# Fitting a minibinder to a HEPN domain

How do you cover a protein surface where greasy side chains lie among charged ones? Burying carbon pays, but every polar group stripped of water needs a new partner. That is the problem posed by our target, the SAV-6107-like HEPN domain-containing protein from Nocardia.

Here is the target sequence: MSDQFGHRPRRRPRRARAPRPTVAQRLAAVDRLLDGEVSDAGGVWSRATAWILRLALEQAVDDLWRRVAPDLVRCPMRAQLLALRVYATPATAARVGALWAALSRAVHHHDYDLAPAVADLRRWREQTADLAAELATTGRAPEFAWVHRELD

And here is our starting minibinder, 67 residues long: MSLEELLDAEEEYLERSKRLLERILRLVQGDDEDYTPEEKQEVKKAVTKQIKKIEKKIEAVRRKKRR

A model of the two together, with the target as the first chain:
């Protein structure tokens, strides 16, 4: 029934799937923003910076789930943090949650609150990179392959 | 590395993965009031599905080891 082919416009890009930026590429984009390549018009660059950092953090968590339980990617972030207590330490899950909440507040800041300071954005960038590196070593198939196959 | 050693390593990895997922199920069955029932149910669904996949893979590995 439903699937009337010829009625859909052919405006869809040939590349149905652009490659996702990696966590590293997202951090590099943040570094360009923080190096002053973009002027801040009404806090736009600071909100964009926080937004990209939140995407990088979320992707680091998503990359973990794709290795160990792919359907968790579709859960809300709060639910993912519950599962993260098991796959990382509770302390790491708490740090991810706290950073995610801080970035979310910065992204959704409104007129009566100051935009995040540059120092806060730089600190959050470092925290994002540190946590992403820690999460990348969790639940990895290469760790499995190295430990179990090469030692025996 | 022998085929038997590779199959043993794969089985150990799968069993460890299953145990971690089962710990998540125990957490969502607990009384953590910071999470809504909807959030818990979404995790339960995702984790249960992955456990079933892992169980099938474990059985497949065990079948290969019996050959």
């Amino acid at each position: 029934m439903s699937d009337q082919f010829g009625h859909r416009p052919r405006r869809r890009p040939r590349r149905a799937r652009a490659p996702r930026p990696t966590v590293a590429q997202r951090l590099a984009a943040v570094d360009r923003l923080l190096d002053g390549e973009v002027s801040d018009a009404g806090g736009v660059w600071s909100r964009a910076t926080a937004w990209i950092l939140r995407l990088a953090l979320e992707q680091a968590v998503d990359d973990l789930w794709r290795r160990v339980a792919p359907d968790l990617v579709r859960c809300p972030m709060r639910a993912q943090l519950l599962a993260l207590r098991v796959y990382a330490t509770p302390a790491t899950a708490a740090r991810v949650g706290a950073l995610w909440a801080a970035l979310s507040r910065a992204v959704h800041h409104h007129d009566y609150d100051l935009a995040p300071a540059v120092a806060d954005l730089r600190r959050w960038r470092e925290q994002t990179a540190d946590l992403a590196a820690e999460l990348a070593t969790t639940g990895r198939a290469p760790e499995f392959a190295w430990v179990h196959r090469e030692l025996d | 590395m022998s085929l038997e050693e590779l199959l043993d390593a794969e089985e150990e990895y799968l069993e460890r993965s299953k145990r971690l997922l089962e710990r998540i199920l125990r957490l969502v069955q607990g009384d953590d009031e910071d999470y809504t029932p909807e959030e818990k149910q979404e995790v339960k669904k995702a984790v249960t599905k992955q456990i079933k996949k892992i169980e099938k893979k474990i059985e497949a590995v065990r079948r290969k080891k019996r050959r």

The structures and binding effects we discuss all come from computation, and none has been tested experimentally. Each design makes its replacements in the current lead and is compared with it. The initial lead has no dependable pose on the target.

## The binder's two helices

So here's the deal with E39Y, in the binder's second helix: it is predicted to bind worse. Neither glutamate nor tyrosine gives a reliable pose, so contacts cannot tell us why. We keep the starting sequence.

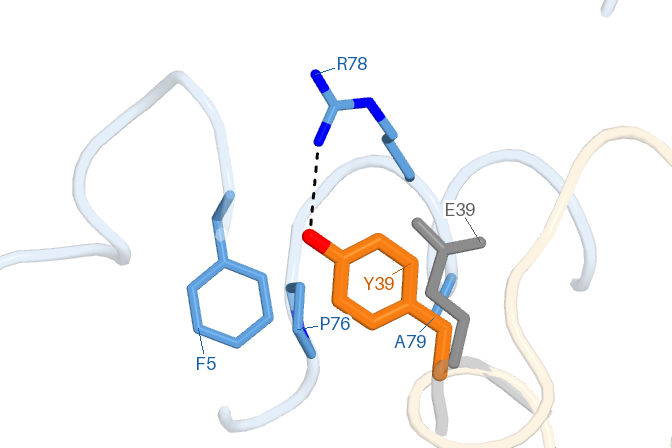
E39Y near target Phe5, Pro76, Arg78 and Ala79, with the old binder overlaid on the new pose; close-ups show old side chains gray, new ones orange and target residues blue. Only one of the repeated predictions is pictured each time, with dashes for its possible hydrogen bonds; the text follows the consensus of the predictions, so the two can differ.

Next, S17N in the first helix: likely a far better binder than the current lead. A defined pose appears, with Asn17 hydrogen bonding to the backbone of target Val68 and to target Tyr87, against which it also packs. The amide reaches farther than serine's hydroxyl and can both donate and accept, which plausibly anchors the helix. This becomes our lead.

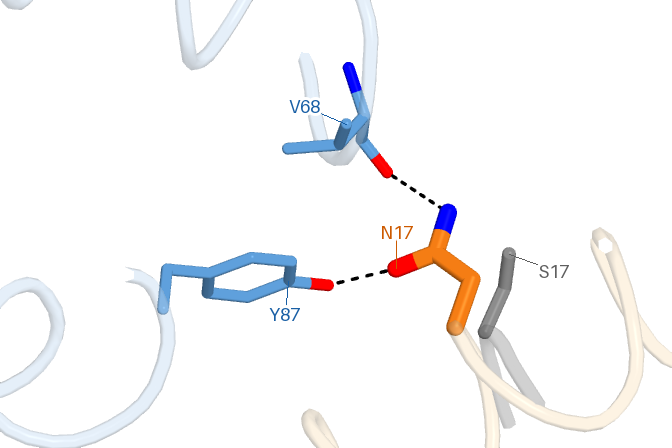
S17N with target Val68 and Tyr87.

Adding L21V, one turn along, should make binding far weaker. Leu21 rests against target Tyr87, and with valine the pose becomes uncertain. A shorter, beta-branched side chain may support the ring less well and suit the helix less. Leucine stays.

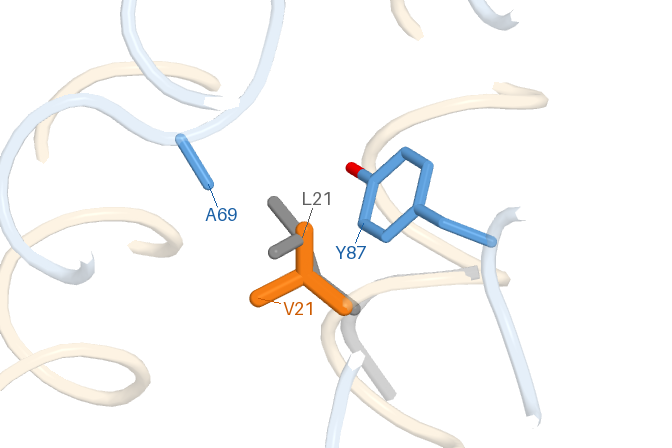
L21V with target Ala69 and Tyr87.

With E10R and V43A, one in each helix, predicted binding comes out far weaker. Binder Glu10 has no persistent contact, while Val43 lies against target Ala79; afterward, no pose is trustworthy. Lost packing or the charge reversal could be responsible, and we keep neither replacement.

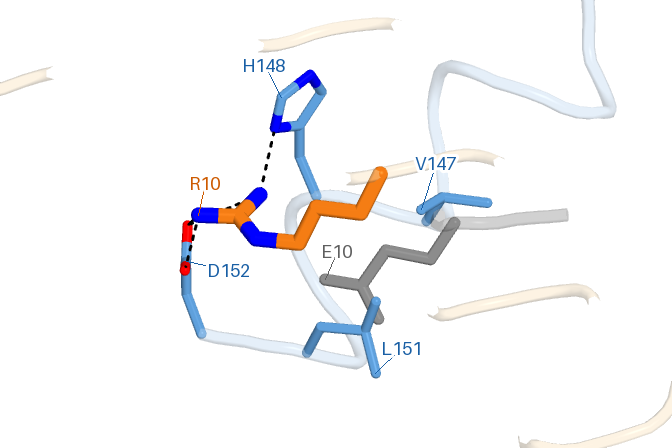
E10R with target Val147, His148, Leu151 and Asp152.

## The connecting loop and the first helix

We evaluate A9M in the first helix with Y35F in the loop, and together they help predicted binding. The pose shifts, and Met9 reaches target Pro142, where alanine had no lasting contact. Phe35 gives up tyrosine's hydrogen bonding to the backbone of target Arg78 and Leu82, but still packs against both and adds Ala79. Extra nonpolar contact may outweigh the losses, which include binder Asp32's salt bridge to target Arg85. Both replacements go forward, sharing the credit.

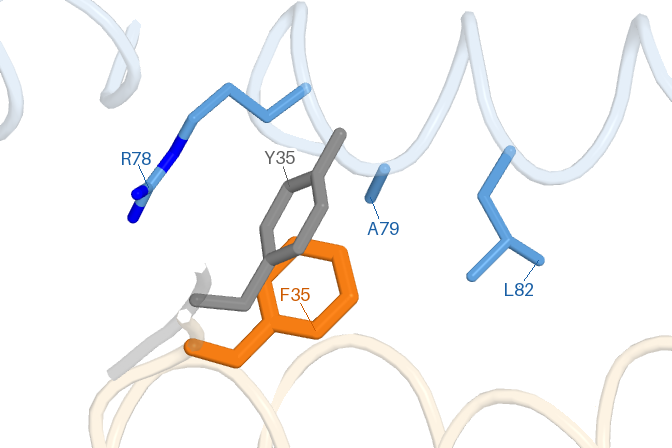
Y35F with target Arg78, Ala79 and Leu82, the old binder overlaid on the new pose.

## Around the target's Asp71

The story with L6K in the first helix and Q50H in the second is that they are expected to bind worse. Position 6 stays clear of the target. Binder Gln50 packs against target Ala69 and hydrogen bonds to the Asp71 backbone. Histidine instead bonds to the Val68 backbone and the Asp71 side chain, touching Ala69 and Pro70 as the pose moves. More contacts need not mean a better fit, and the lead stands.

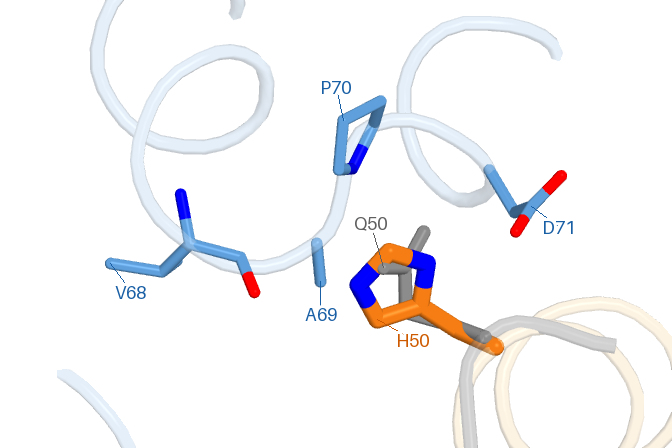
Q50H with target Val68, Ala69, Pro70 and Asp71.

Now Q50H with E33D in the loop: likely a poorer binder again. Binder Asp33 grazes target Arg85, which glutamate did not steadily reach, and His50 repeats its contacts in a shifted pose. The shared histidine is a suspect, though never tested alone. We drop both.

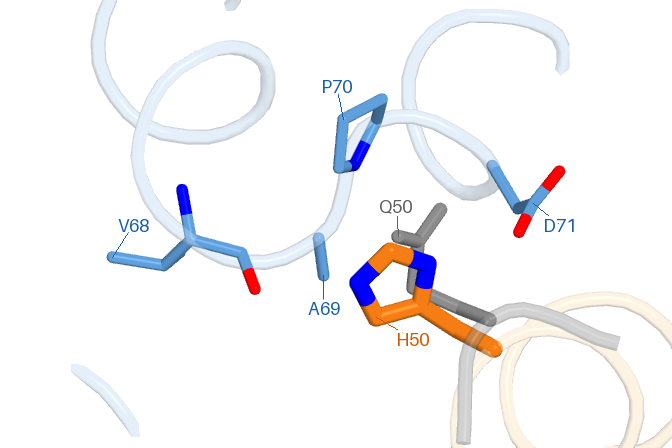
Q50H, from the design with E33D, beside target Val68, Ala69, Pro70 and Asp71.

Adding L20F in the first helix with Q50T should weaken binding greatly. Binder Leu20 spans target Val86 and Tyr87, whereas the flat phenylalanine ring meets only Tyr87. The shorter Thr50 keeps target Ala69 but bonds to Asp71's side chain instead of its backbone. Either change could spoil the fit, and neither is kept.

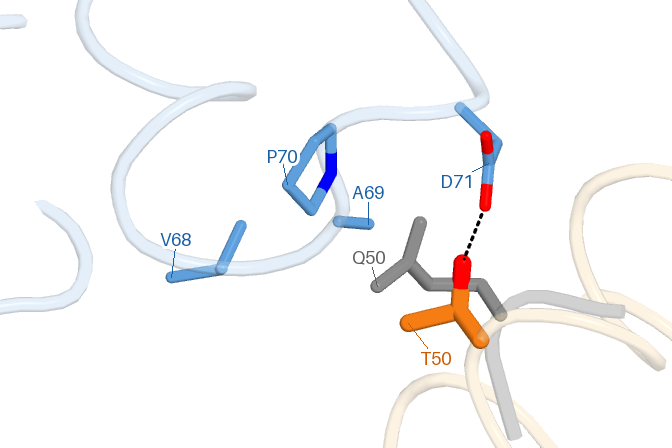
Q50T with target Val68, Ala69, Pro70 and Asp71.

With L6K, L20K and Q50H, modelled binding comes out far weaker. Lys6 again finds no partner. Lys20 still touches target Val86 and Tyr87, but brings a charge to a nonpolar patch, probably at a cost. The pose shifts, His50 loses touch with target Asp71, and binder Lys53 loses its salt bridge to that residue. The lead is unchanged. Every design replacing Gln50 has given up its bond to the Asp71 backbone, which suggests that bond is useful.

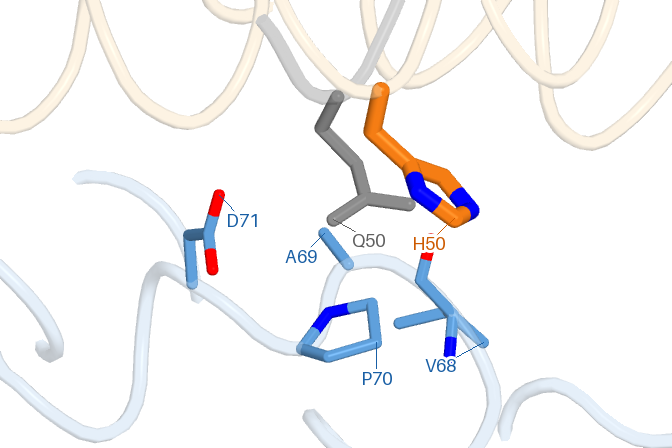
Q50H, from the design with L6K and L20K, beside target Val68, Ala69, Pro70 and Asp71.

## Along the first helix

Testing M9E with E10D, we find that they badly hurt predicted binding. The pose moves, methionine's contact with target Pro142 disappears, and neither acid engages the target. A carboxylate is presumably a poor substitute beside proline's hydrocarbon ring, and aspartate is also a weak helix former. We discard the pair.

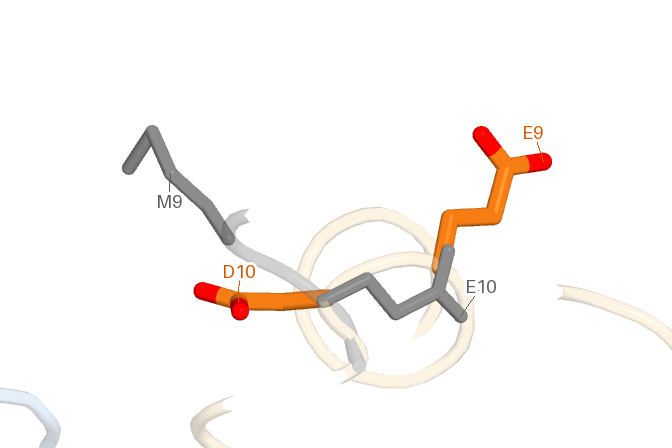
M9E and E10D, with the old binder overlaid on the new pose and no target residue close enough to draw.

What about R23S and V28A, later in this helix? They are predicted to bind about the same. Binder Arg23 leans on target Val86, which serine only brushes, while Ala28 retains valine's contact with target Leu82. Binder Asp32 and Asp34 gain salt bridges to target Arg85, perhaps offsetting the lost bulk. The lead stays.

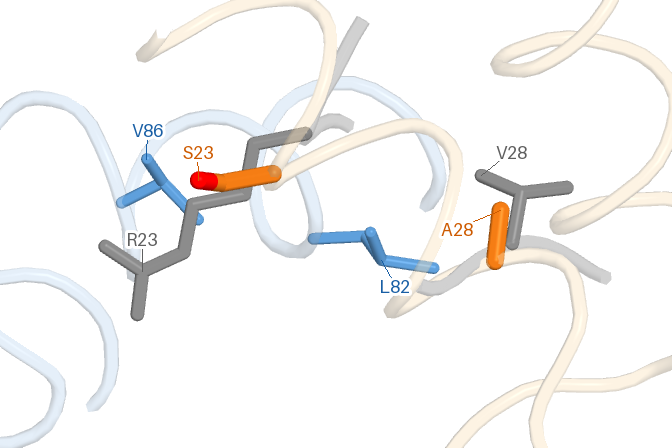
R23S and V28A with target Leu82 and Val86.

Y13L and N17Q, with E39H in the second helix: likely a far poorer binder. In the lead, Tyr13 hydrogen bonds to the backbone of target Gly139 and packs against Arg140 and Ala141, Asn17 holds target Val68 and Tyr87, and Glu39 pairs with target Arg78. Removing a hydroxyl, lengthening an amide and losing a negative charge leaves no credible pose. We cannot apportion the blame, and keep none.

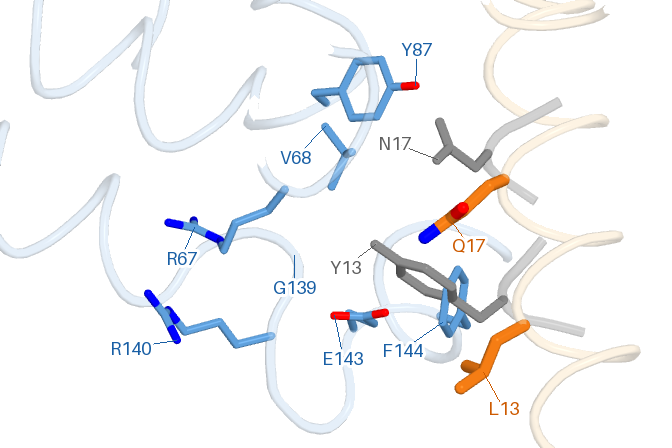
Y13L and N17Q with target Arg67, Val68, Tyr87, Gly139, Arg140, Glu143 and Phe144.

Introducing M9D and N17L should make binding far weaker. Asp9, like glutamate before it, misses target Pro142. Leu17 cannot form asparagine's side-chain hydrogen bonds and lies against target Asp71 in a shifted pose, while binder Leu20 and Leu21 both leave target Tyr87. This fits the idea that Asn17 positions the helix, although Asp9 may contribute. We retain the lead.

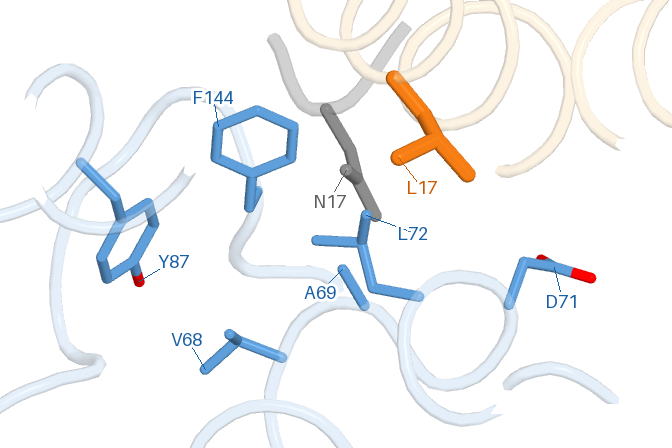
N17L with target Val68, Ala69, Asp71, Leu72, Tyr87 and Phe144.

## The target's C-terminal region

With L6K and E10Y in the first helix and K49R in the second, computed binding comes out stronger. Positions 6 and 10 had no steady partners. Now, in a shifted pose, Lys6 lies against target Trp146, and Tyr10 meets target Phe144, Trp146, Val147 and Leu151. Arg49 only skims target Asp71, where lysine packed. An aromatic ring covering a hydrophobic cluster is an attractive explanation, especially since L6K also appears in unsuccessful designs, but nothing isolates it. All three enter the lead.

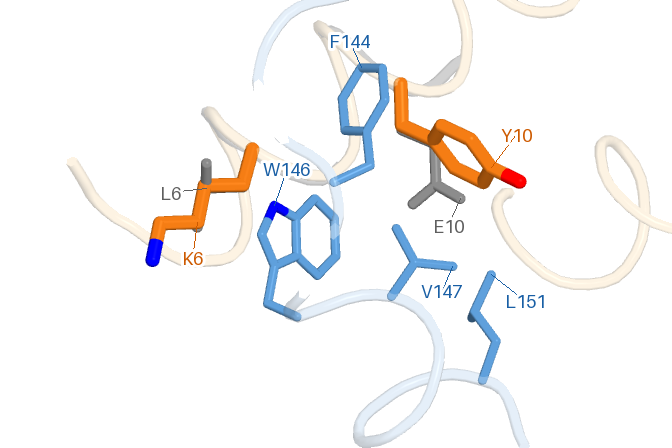
E10Y and L6K with target Phe144, Trp146, Val147 and Leu151, the old binder overlaid on the new pose.

## Beside the target's Tyr87 and Leu82

We assess L21P in the first helix with R49E in the second, and they sharply hurt predicted binding. Pro21 scarcely reaches target Tyr87, where leucine packed, and binder Asn17 loses its hydrogen bonds to target Val68 and Tyr87. Proline probably distorts the helix. Glu49, like arginine, hardly touches target Asp71, but now carries the same charge as that residue. Neither goes forward.

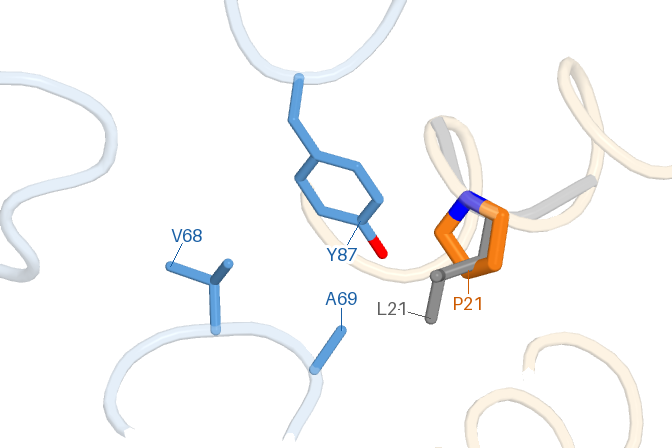
L21P with target Val68, Ala69 and Tyr87.

Here's how V28A in the first helix fares with E42S in the second: the pair is predicted to bind better. Ala28 lightly touches target Leu82, which valine no longer steadily reached. Glu42 grazed target Cys75, and serine also brushes Pro76 and Ala79. Such faint contacts explain little. Smaller side chains may let the binder settle, since its Tyr13 gains a hydrogen bond to the target Arg67 backbone and its Phe35 gains target Arg78 and Leu81, though other contacts are lost. We keep both.

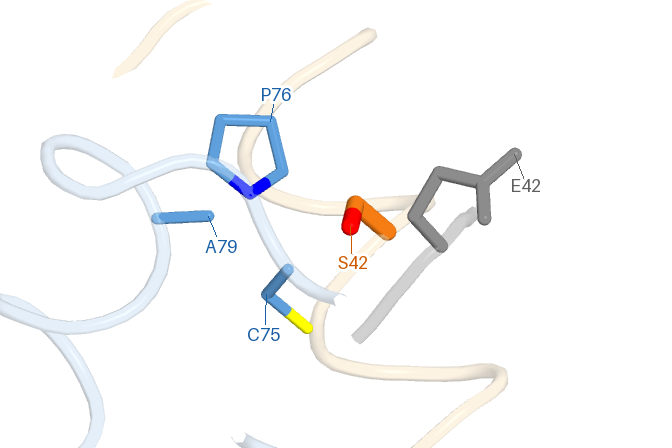
E42S with target Cys75, Pro76 and Ala79.

## What this target wants

That last design is our best overall, carrying L6K, A9M, E10Y, S17N, V28A, Y35F, E42S and K49R. It has a confidently modelled interface and is predicted to bind far better than the start.

Its sequence is: MSLEEKLDMYEEYLERNKRLLERILRLAQGDDEDFTPEEKQSVKKAVTRQIKKIEKKIEAVRRKKRR

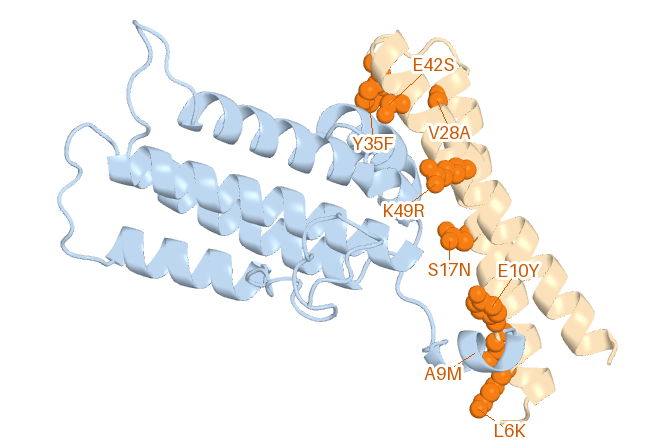
The final complex, with the target pale blue, the binder pale orange and side chains that differ from the start as orange spheres.

Above all, the predictions favor asparagine at binder position 17, bonding to target Tyr87 and the Val68 backbone. This is the only gain traced to a single replacement. Around it they favor leucines at binder positions 20 and 21, covering the target's Val86 and Tyr87 patch. Toward the target's C-terminus, they favor nonpolar and aromatic side chains: binder Met9 on Pro142, Tyr10 on Phe144, Val147 and Leu151, and Tyr13 on Ala141 and Phe144.

Elsewhere, the preferred model packs binder Phe35 and Val43 against target Leu82, leaves positions 28 and 42 small, and keeps Gln50 bonded to the target Asp71 backbone. Charges are matched: binder Asp32 and Asp34 with target Arg85, binder Glu39 with target Arg78, binder Lys53 with target Asp71, and binder Lys64 with target Glu150.

The predictions argue against valine or proline at binder position 21, acids at 9, phenylalanine or lysine at 20, and replacing Asn17 or Gln50. Apart from L21V, those warnings come from combined replacements, so treat them as likely liabilities.